The surface covered by the binder ran across the β-sheet of a SPOR domain-containing protein from Pseudoalteromonas. On one side lay two methionines and a tyrosine, close to a serine-bearing turn. On the other, an isoleucine and a valine formed a nonpolar patch bordered by an asparagine and a lysine.

The target sequence, possibly a single domain of the protein: MFALQVAAVTDKDRLSQSLNQIKASASSLFQGEFVANVETINMSGMTYYRLKLRAYQNQANAAADCDKLKQRKINCIVSHYTQQPLK

The starting design, a 92-residue minibinder: QKKKFKSKKELEDAFVQAIQFSPEEEVENVSMAIYMLKKVENFVRKLDPKKYEELKKKREAAGNDLKKLNKLLKEFLKIAEKLFKEKKKELN

Predicted complex (target, then binder):
């Protein structure tokens, strides 16, 4: 499965702020809840967190939704799905 | 365009936002690989504009060859990480 990776931050508390900003800018693009998950990365001597939205079985569908987010000036790449809820 | 970072935290935030992939990951979409390479190039430009021009030329030479683009993603990550670590030593 795939997800929309839309943010990366070094401070986990900032993920909620990022999600709220994305909801305010793009909630009309997705019907229903904004399902949000987190990936924890240890790289280059630091720990950081990636914000991932939704779940897709088809990569092309994720890419199309990523393109819609990019049109609204939201960074987006297609990444693997991770099931770690944002609380 | 070169940027003056105020702190290690600001530099770290810029780095992780530019590097949204791991060296083990491969991208299956040419447009996505190019998008990601450009994100890394823009981070490199903030620290070393001359190196940025070198990386831009390499990406342009790879064209739409997905295999070459994935190799460049790994190379660009290593270069960006080296510049990040060097700059981080200069900041409080």
């Amino acid at each position: 499965m795939f997800a929309l990776q839309v943010a990366a931050v070094t401070d986990k508390d900032r993920l909620s702020q990022s999600l709220n900003q994305i909801k305010a800018s793009a909630s009309s693009l997705f019907q229903g809840e904004f399902v949000a998950n987190v990936e924890t990365i240890n790289m280059s001597g630091m720990t950081y967190y990636r914000l991932k939205l939704r779940a897709y079985q088809n990569q092309a569908n994720a890419a199309a939704d990523c393109d819609k987010l990019k049109q609204r000036k939201i960074n987006c790449i297609v990444s693997h799905y991770t099931q770690q809820p944002l609380k | 365009q070169k940027k003056k970072f105020k702190s290690k935290k600001e530099l770290e935030d810029a780095f992780v936002q530019a590097i949204q992939f791991s060296p083990e990951e491969e991208v299956e979409n040419v447009s996505m690989a190019i998008y990601m390479l450009k994100k890394v190039e823009n981070f490199v430009r903030k620290l070393d504009p001359k190196k940025y021009e070198e990386l831009k030329k390499k990406r342009e030479a790879a064209g739409n060859d997905l295999k070459k683009l994935n190799k460049l993603l790994k190379e660009f990550l290593k270069i960006a990480e080296k510049l990040f670590k060097e700059k981080k030593k200069e900041l409080n």

All structures and outcomes here reflect how a prediction model saw the interface, and none was measured in a laboratory. Each mutant was made from, and compared with, the best design up to that point, called the template.

M32D changed a methionine in binder helix 2 that rested against target I77. The mutation was predicted to be tolerated, and the template stayed as it was. The aspartate still touched I77 and added a salt bridge to target K70 and a hydrogen bond to the backbone of target V78. These gains may have been offset by the cost of drawing a charge out of water.

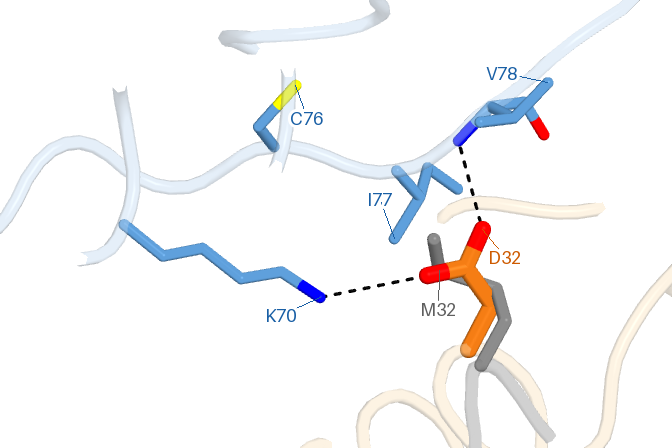
M32D beside target K70, I77 and V78, with the old side chain in gray, the new one in orange and target residues in blue. Each close-up shows one of several predicted models, with close polar atoms joined by dashes; some don't hold up in repeat predictions, and the text doesn't count them.

F21W enlarged a binder loop residue whose backbone hydrogen-bonded to target R50. Predicted binding was about the same, and the mutation was not kept. Tryptophan made the same bond, as might be expected of a contact that did not involve the side chain.

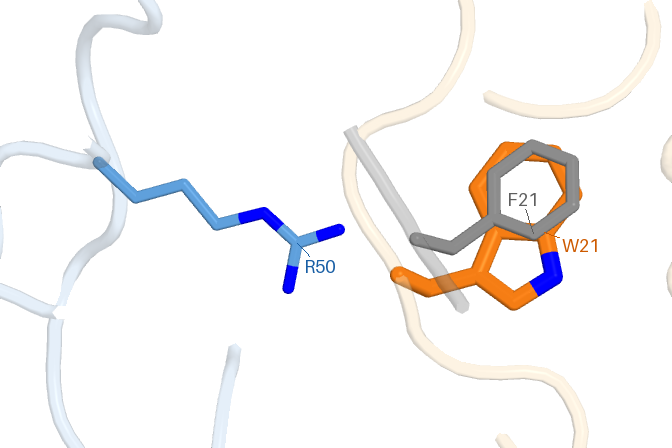
F21W near target R50.

In helix 1, F15D replaced a ring that lay against target M43 and M46. This mutant was a poorer predicted binder. It could not be placed on the target with confidence, perhaps because a short, charged side chain was ill suited to covering two methionines.

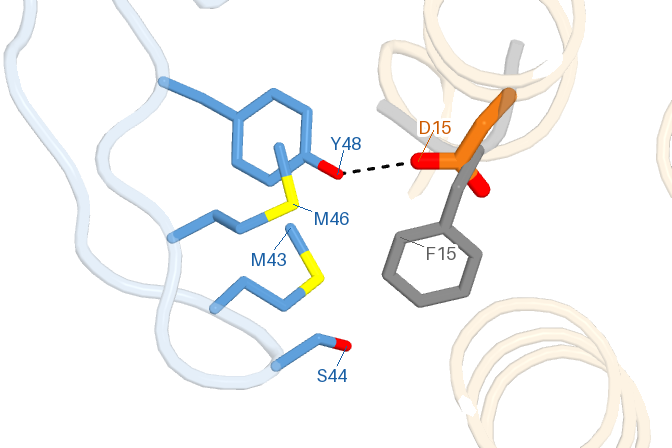
F15D with target M43, S44, M46 and Y48.

M32Y put an aromatic ring in place of the methionine touching target I77. Predicted binding was weaker. The tyrosine met target A63 and V78 instead, while binder Y35 lost its contacts with target K70 and N75, and binder D13 lost its hydrogen bond to target T10. Although contacts appeared elsewhere, the bulky ring seemed to have shifted the binder unfavorably.

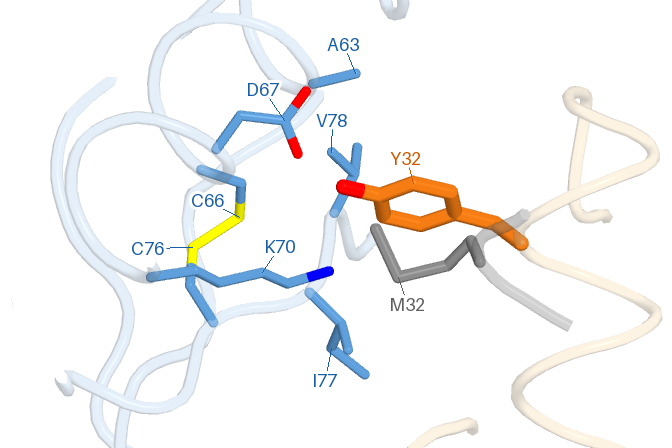
M32Y among target A63, K70, I77 and V78.

V16Y altered a helix 1 valine nestled among target A8, V9, T10, M46 and Y48. The mutation was predicted to be damaging. No reliable binding arrangement emerged, suggesting that this enclosed site had too little room for tyrosine.

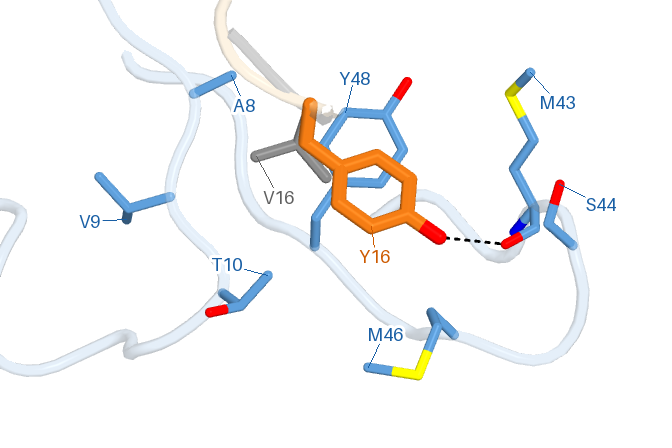
V16Y with target A8, V9, T10, M46 and Y48.

One helical turn earlier, D13W replaced an aspartate that made a hydrogen bond to target T10 and a salt bridge to target R14. The mutant was inferior by the score. Its position on the target was uncertain. Tryptophan could not reproduce the charge pairing, and its bulk may also have interfered.

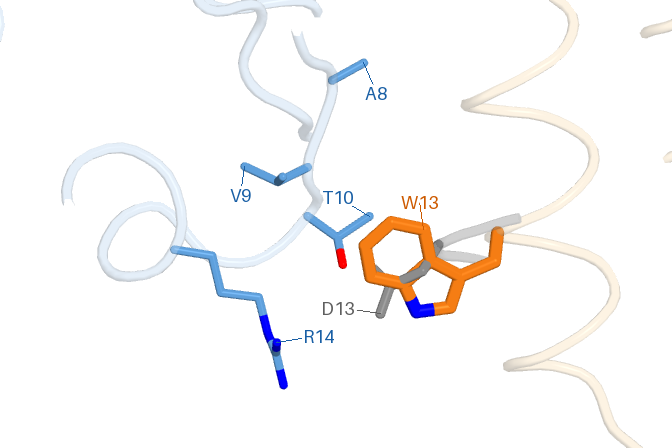
D13W near target T10 and R14.

V16D introduced a charge where the valine contacted target A8, V9, T10, M46 and Y48. Predicted binding was far weaker, and the complex could not be modelled confidently. A carboxylate in this largely nonpolar site would probably have shed water with little compensation.

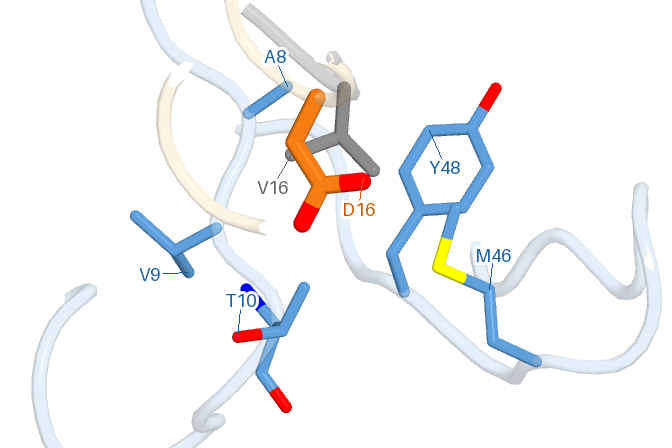
V16D laid onto the template's pose, with target A8, V9, T10, M46 and Y48.

V16A trimmed the same valine, in the same cluster of target residues, to a methyl group. This was predicted to be advantageous, and the mutant became the template. Alanine touched only target Y48, but binder I19 gained contact with target M43 and a backbone hydrogen bond to target R50. The smaller residue may have let the adjoining loop settle against the sheet.

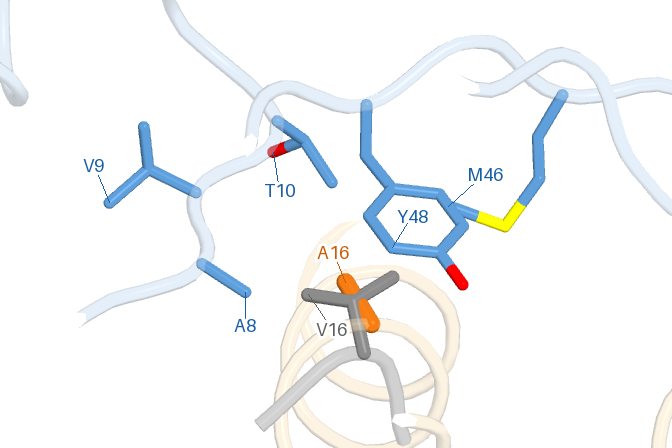
V16A amid target A8, V9, T10, M46 and Y48.

Within that loop, I19N replaced the isoleucine that leaned on target M43 and bonded through its backbone to target Y48 and R50. The change was predicted to be harmful. Asparagine kept the backbone bonds and added a hydrogen bond to Y48, but it left M43, and binder F15 parted from target S44 and M46. The lost packing apparently outweighed the new polar contacts, which included bonds from binder K88 to the target backbone at S44 and G45.

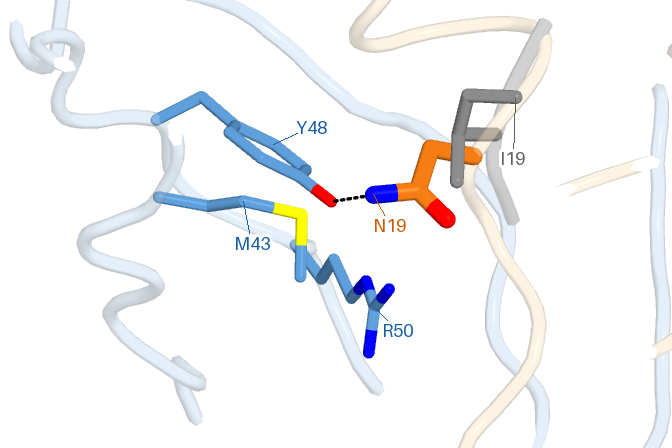
I19N with target M43, Y48 and R50.

L77F enlarged a leucine in binder helix 4 that only grazed target M43. Predicted binding was stronger, so L77F joined V16A in the template. The phenylalanine packed against M43, as did binder P23, while binder F15 gave up that contact. The ring's longer reach and broad face probably suited the flexible, polarizable methionine.

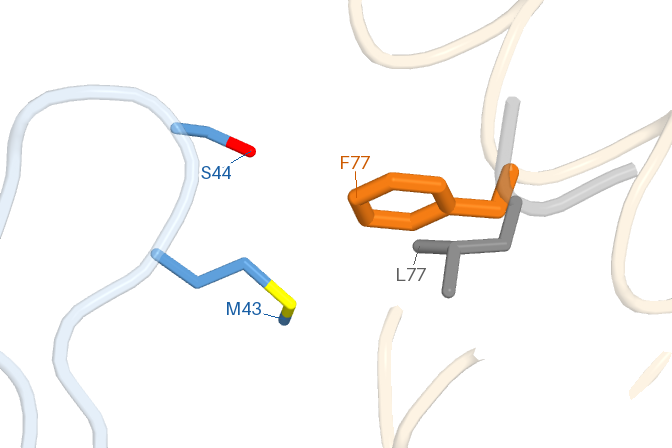
L77F beside target M43 and S44.

M32D was made again in this template, where the methionine touched both target I77 and V78. Here it gave a poorer predicted binder. Aspartate formed the same salt bridge and backbone bond as before, but binder Q20 lost its contacts with target N75 and I77, and binder Y35 came away from target K70. With methionine now more fully engaged, there may have been more to lose by replacing it.

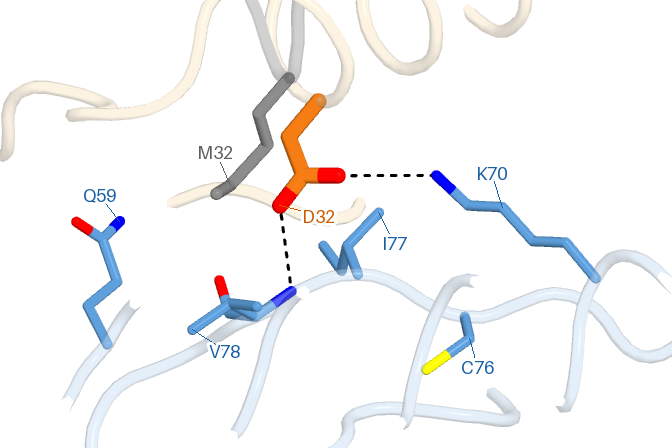
M32D with target Q59, K70, I77 and V78.

F77G removed the binder ring that lay on target M43. The mutant was far inferior by the score. Glycine made no lasting contact with the target, and new contacts from binder E25, E28 and K39 did not make up the difference. Besides losing the packing, glycine may have destabilized helix 4.

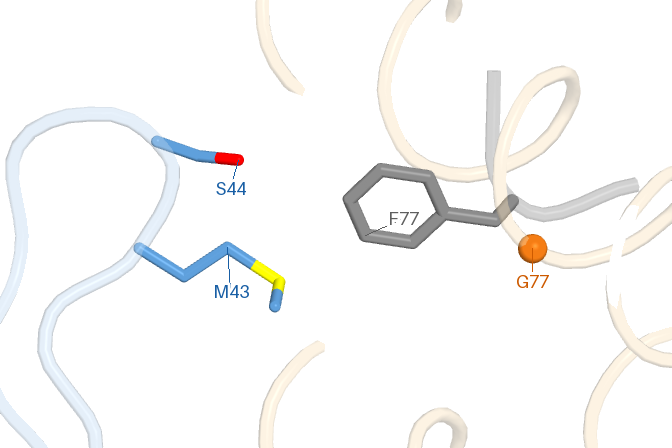
F77G near target M43 and S44.

M32V placed a short, branched side chain where methionine reached target I77 and V78. It was predicted to be highly damaging. Valine had no consistent target partner, and the contacts of binder Q20 with target N75 and binder Y35 with target K70 disappeared. Being nonpolar was seemingly not enough without the length to span the gap.

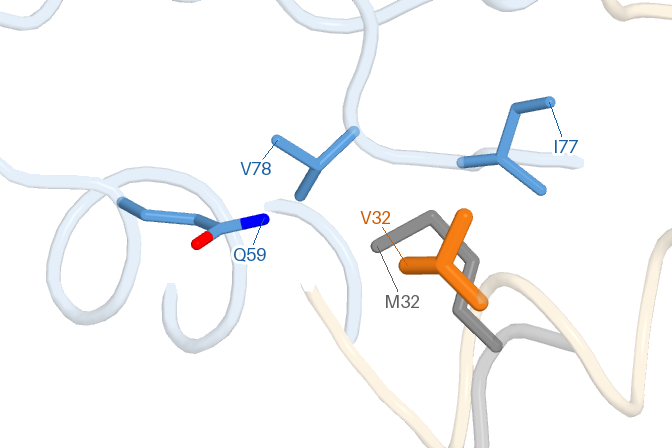
M32V with target Q59, I77 and V78.

M32Q exchanged that methionine, on target I77 and V78, for a polar residue of similar length. The mutant was a better predicted binder and became the template, retaining V16A and L77F. Glutamine preserved both packing contacts and added a hydrogen bond to the V78 backbone. It likely combined methionine's reach with a polar contact like aspartate's, without the cost of a charge.

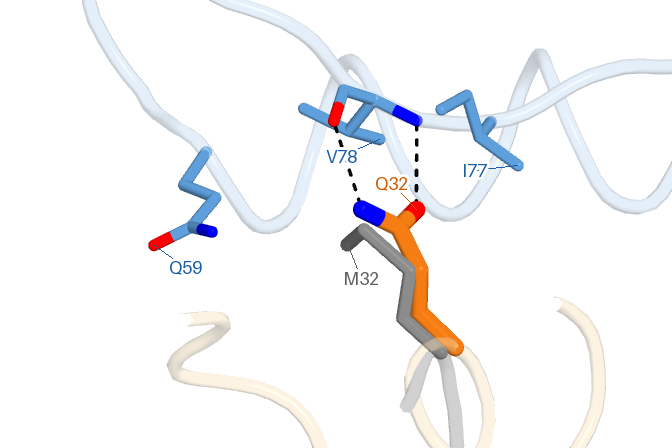
M32Q with target Q59, I77 and V78.

F21W was repeated in the updated template, at the loop residue whose backbone bonded to target R50. Predicted binding was weaker this time. That bond survived, but the backbone bond from binder I19 to R50 did not. The larger ring may have disturbed a loop contact that the starting design, which tolerated it, had lacked.

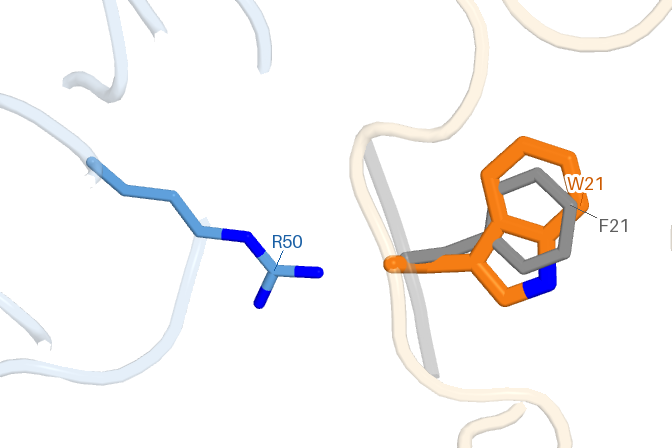
F21W beside target R50.

In helix 4, F84T replaced a phenylalanine resting on target M46. The mutation was predicted to be very harmful. Threonine did not maintain contact with the target, binder K85 left target S44, and binder I19 lost its bond to target R50. A small polar residue probably could not cover the methionine as the ring had.

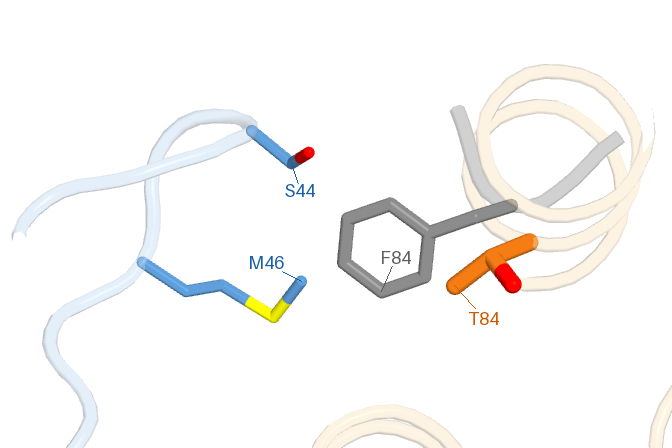
F84T near target S44 and M46.

Q17Y changed a helix 1 glutamine that just brushed target A8. By the score, the mutant was inferior to the template. Tyrosine reached target N75, while binder Q20 lost its packing against target I77. The ring may have competed with Q20 for that part of the surface.

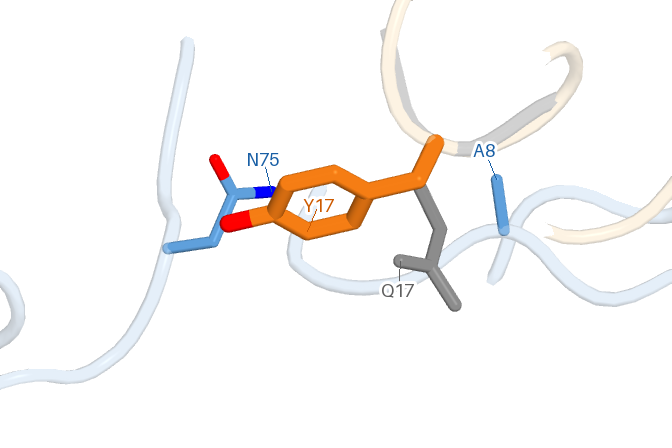
Q17Y with target A8 and N75.

A16V restored the original valine where alanine touched target Y48. The reversal was predicted to be harmless, and the template kept alanine. Valine regained contacts with target A8, T10 and M46, while binder I19 lost its backbone bonds to target Y48 and R50. Local packing and loop bonding appeared to trade off, although the contacts did not explain why alanine had come out ahead only in the earlier background.

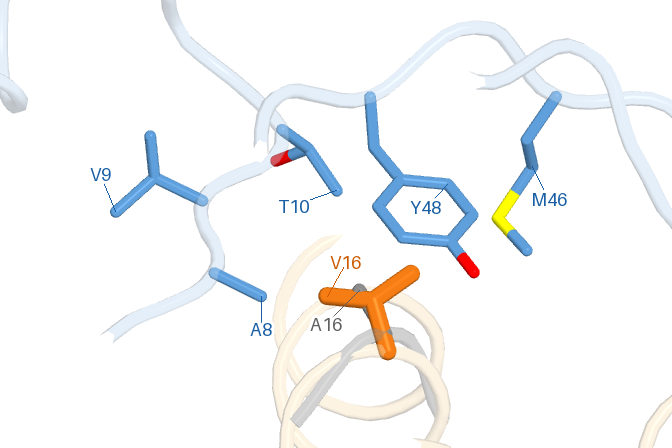
A16V among target A8, T10, M46 and Y48.

Y35F took the hydroxyl off a helix 2 tyrosine that lay against target K70 and I77 and hydrogen-bonded to target N75. Predicted binding was much weaker. Phenylalanine retained only the I77 contact, and binder Q20 also lost its bond to N75. The hydroxyl probably held the ring in place and helped organize this polar edge of the interface.

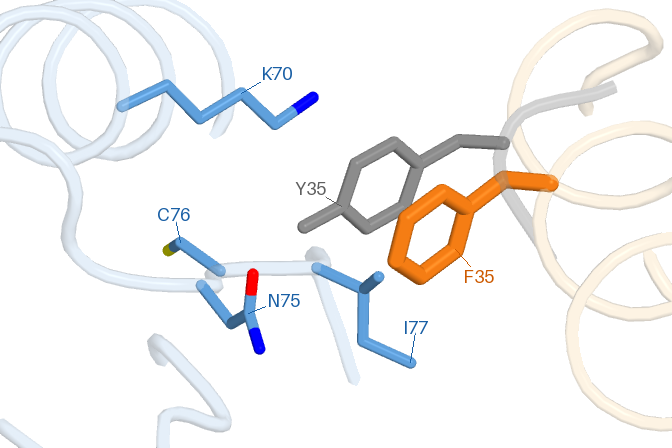
Y35F beside target K70, N75 and I77.

The best design overall carried V16A, M32Q and L77F. It was a far better predicted binder than the starting design, and its interface was modelled with confidence.

Its sequence: QKKKFKSKKELEDAFAQAIQFSPEEEVENVSQAIYMLKKVENFVRKLDPKKYEELKKKREAAGNDLKKLNKLLKEFFKIAEKLFKEKKKELN

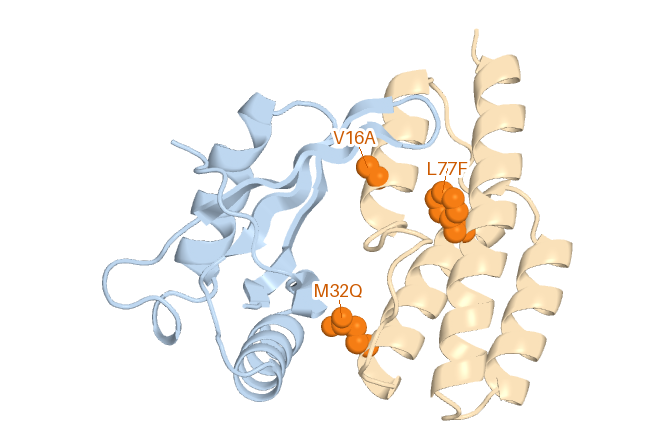
The whole final complex, with the target in pale blue, the binder in pale orange and the side chains changed by V16A, M32Q and L77F as orange spheres.

Taken together, the predictions favored large nonpolar side chains around the target's methionines: binder F77 and I19 on target M43, binder F84 on target M46, and binder F15 nearby at target S44. Between the two sides of the site, they favored a binder loop, residues 19 to 21, whose backbone could bond to target Q5, Y48 and R50. Binder position 16 needed to be small and nonpolar, with alanine and valine about equal in the final background, and binder D13 supplied a suitable acidic partner for target T10 and R14.

At the patch formed by target I77 and V78, the preferred residue at binder position 32 was long, unbranched and uncharged, with glutamine the best of those tried. Binder position 35 called for tyrosine, whose hydroxyl engaged target N75. The changes to avoid were small or polar replacements around the methionines, bulk or negative charge at binder position 16, a short or aromatic residue at 32, and larger rings at 13, 17 or 21. Extra hydrogen bonds or salt bridges were not enough by themselves, and the predictions favored adding a polar contact where the existing packing was preserved.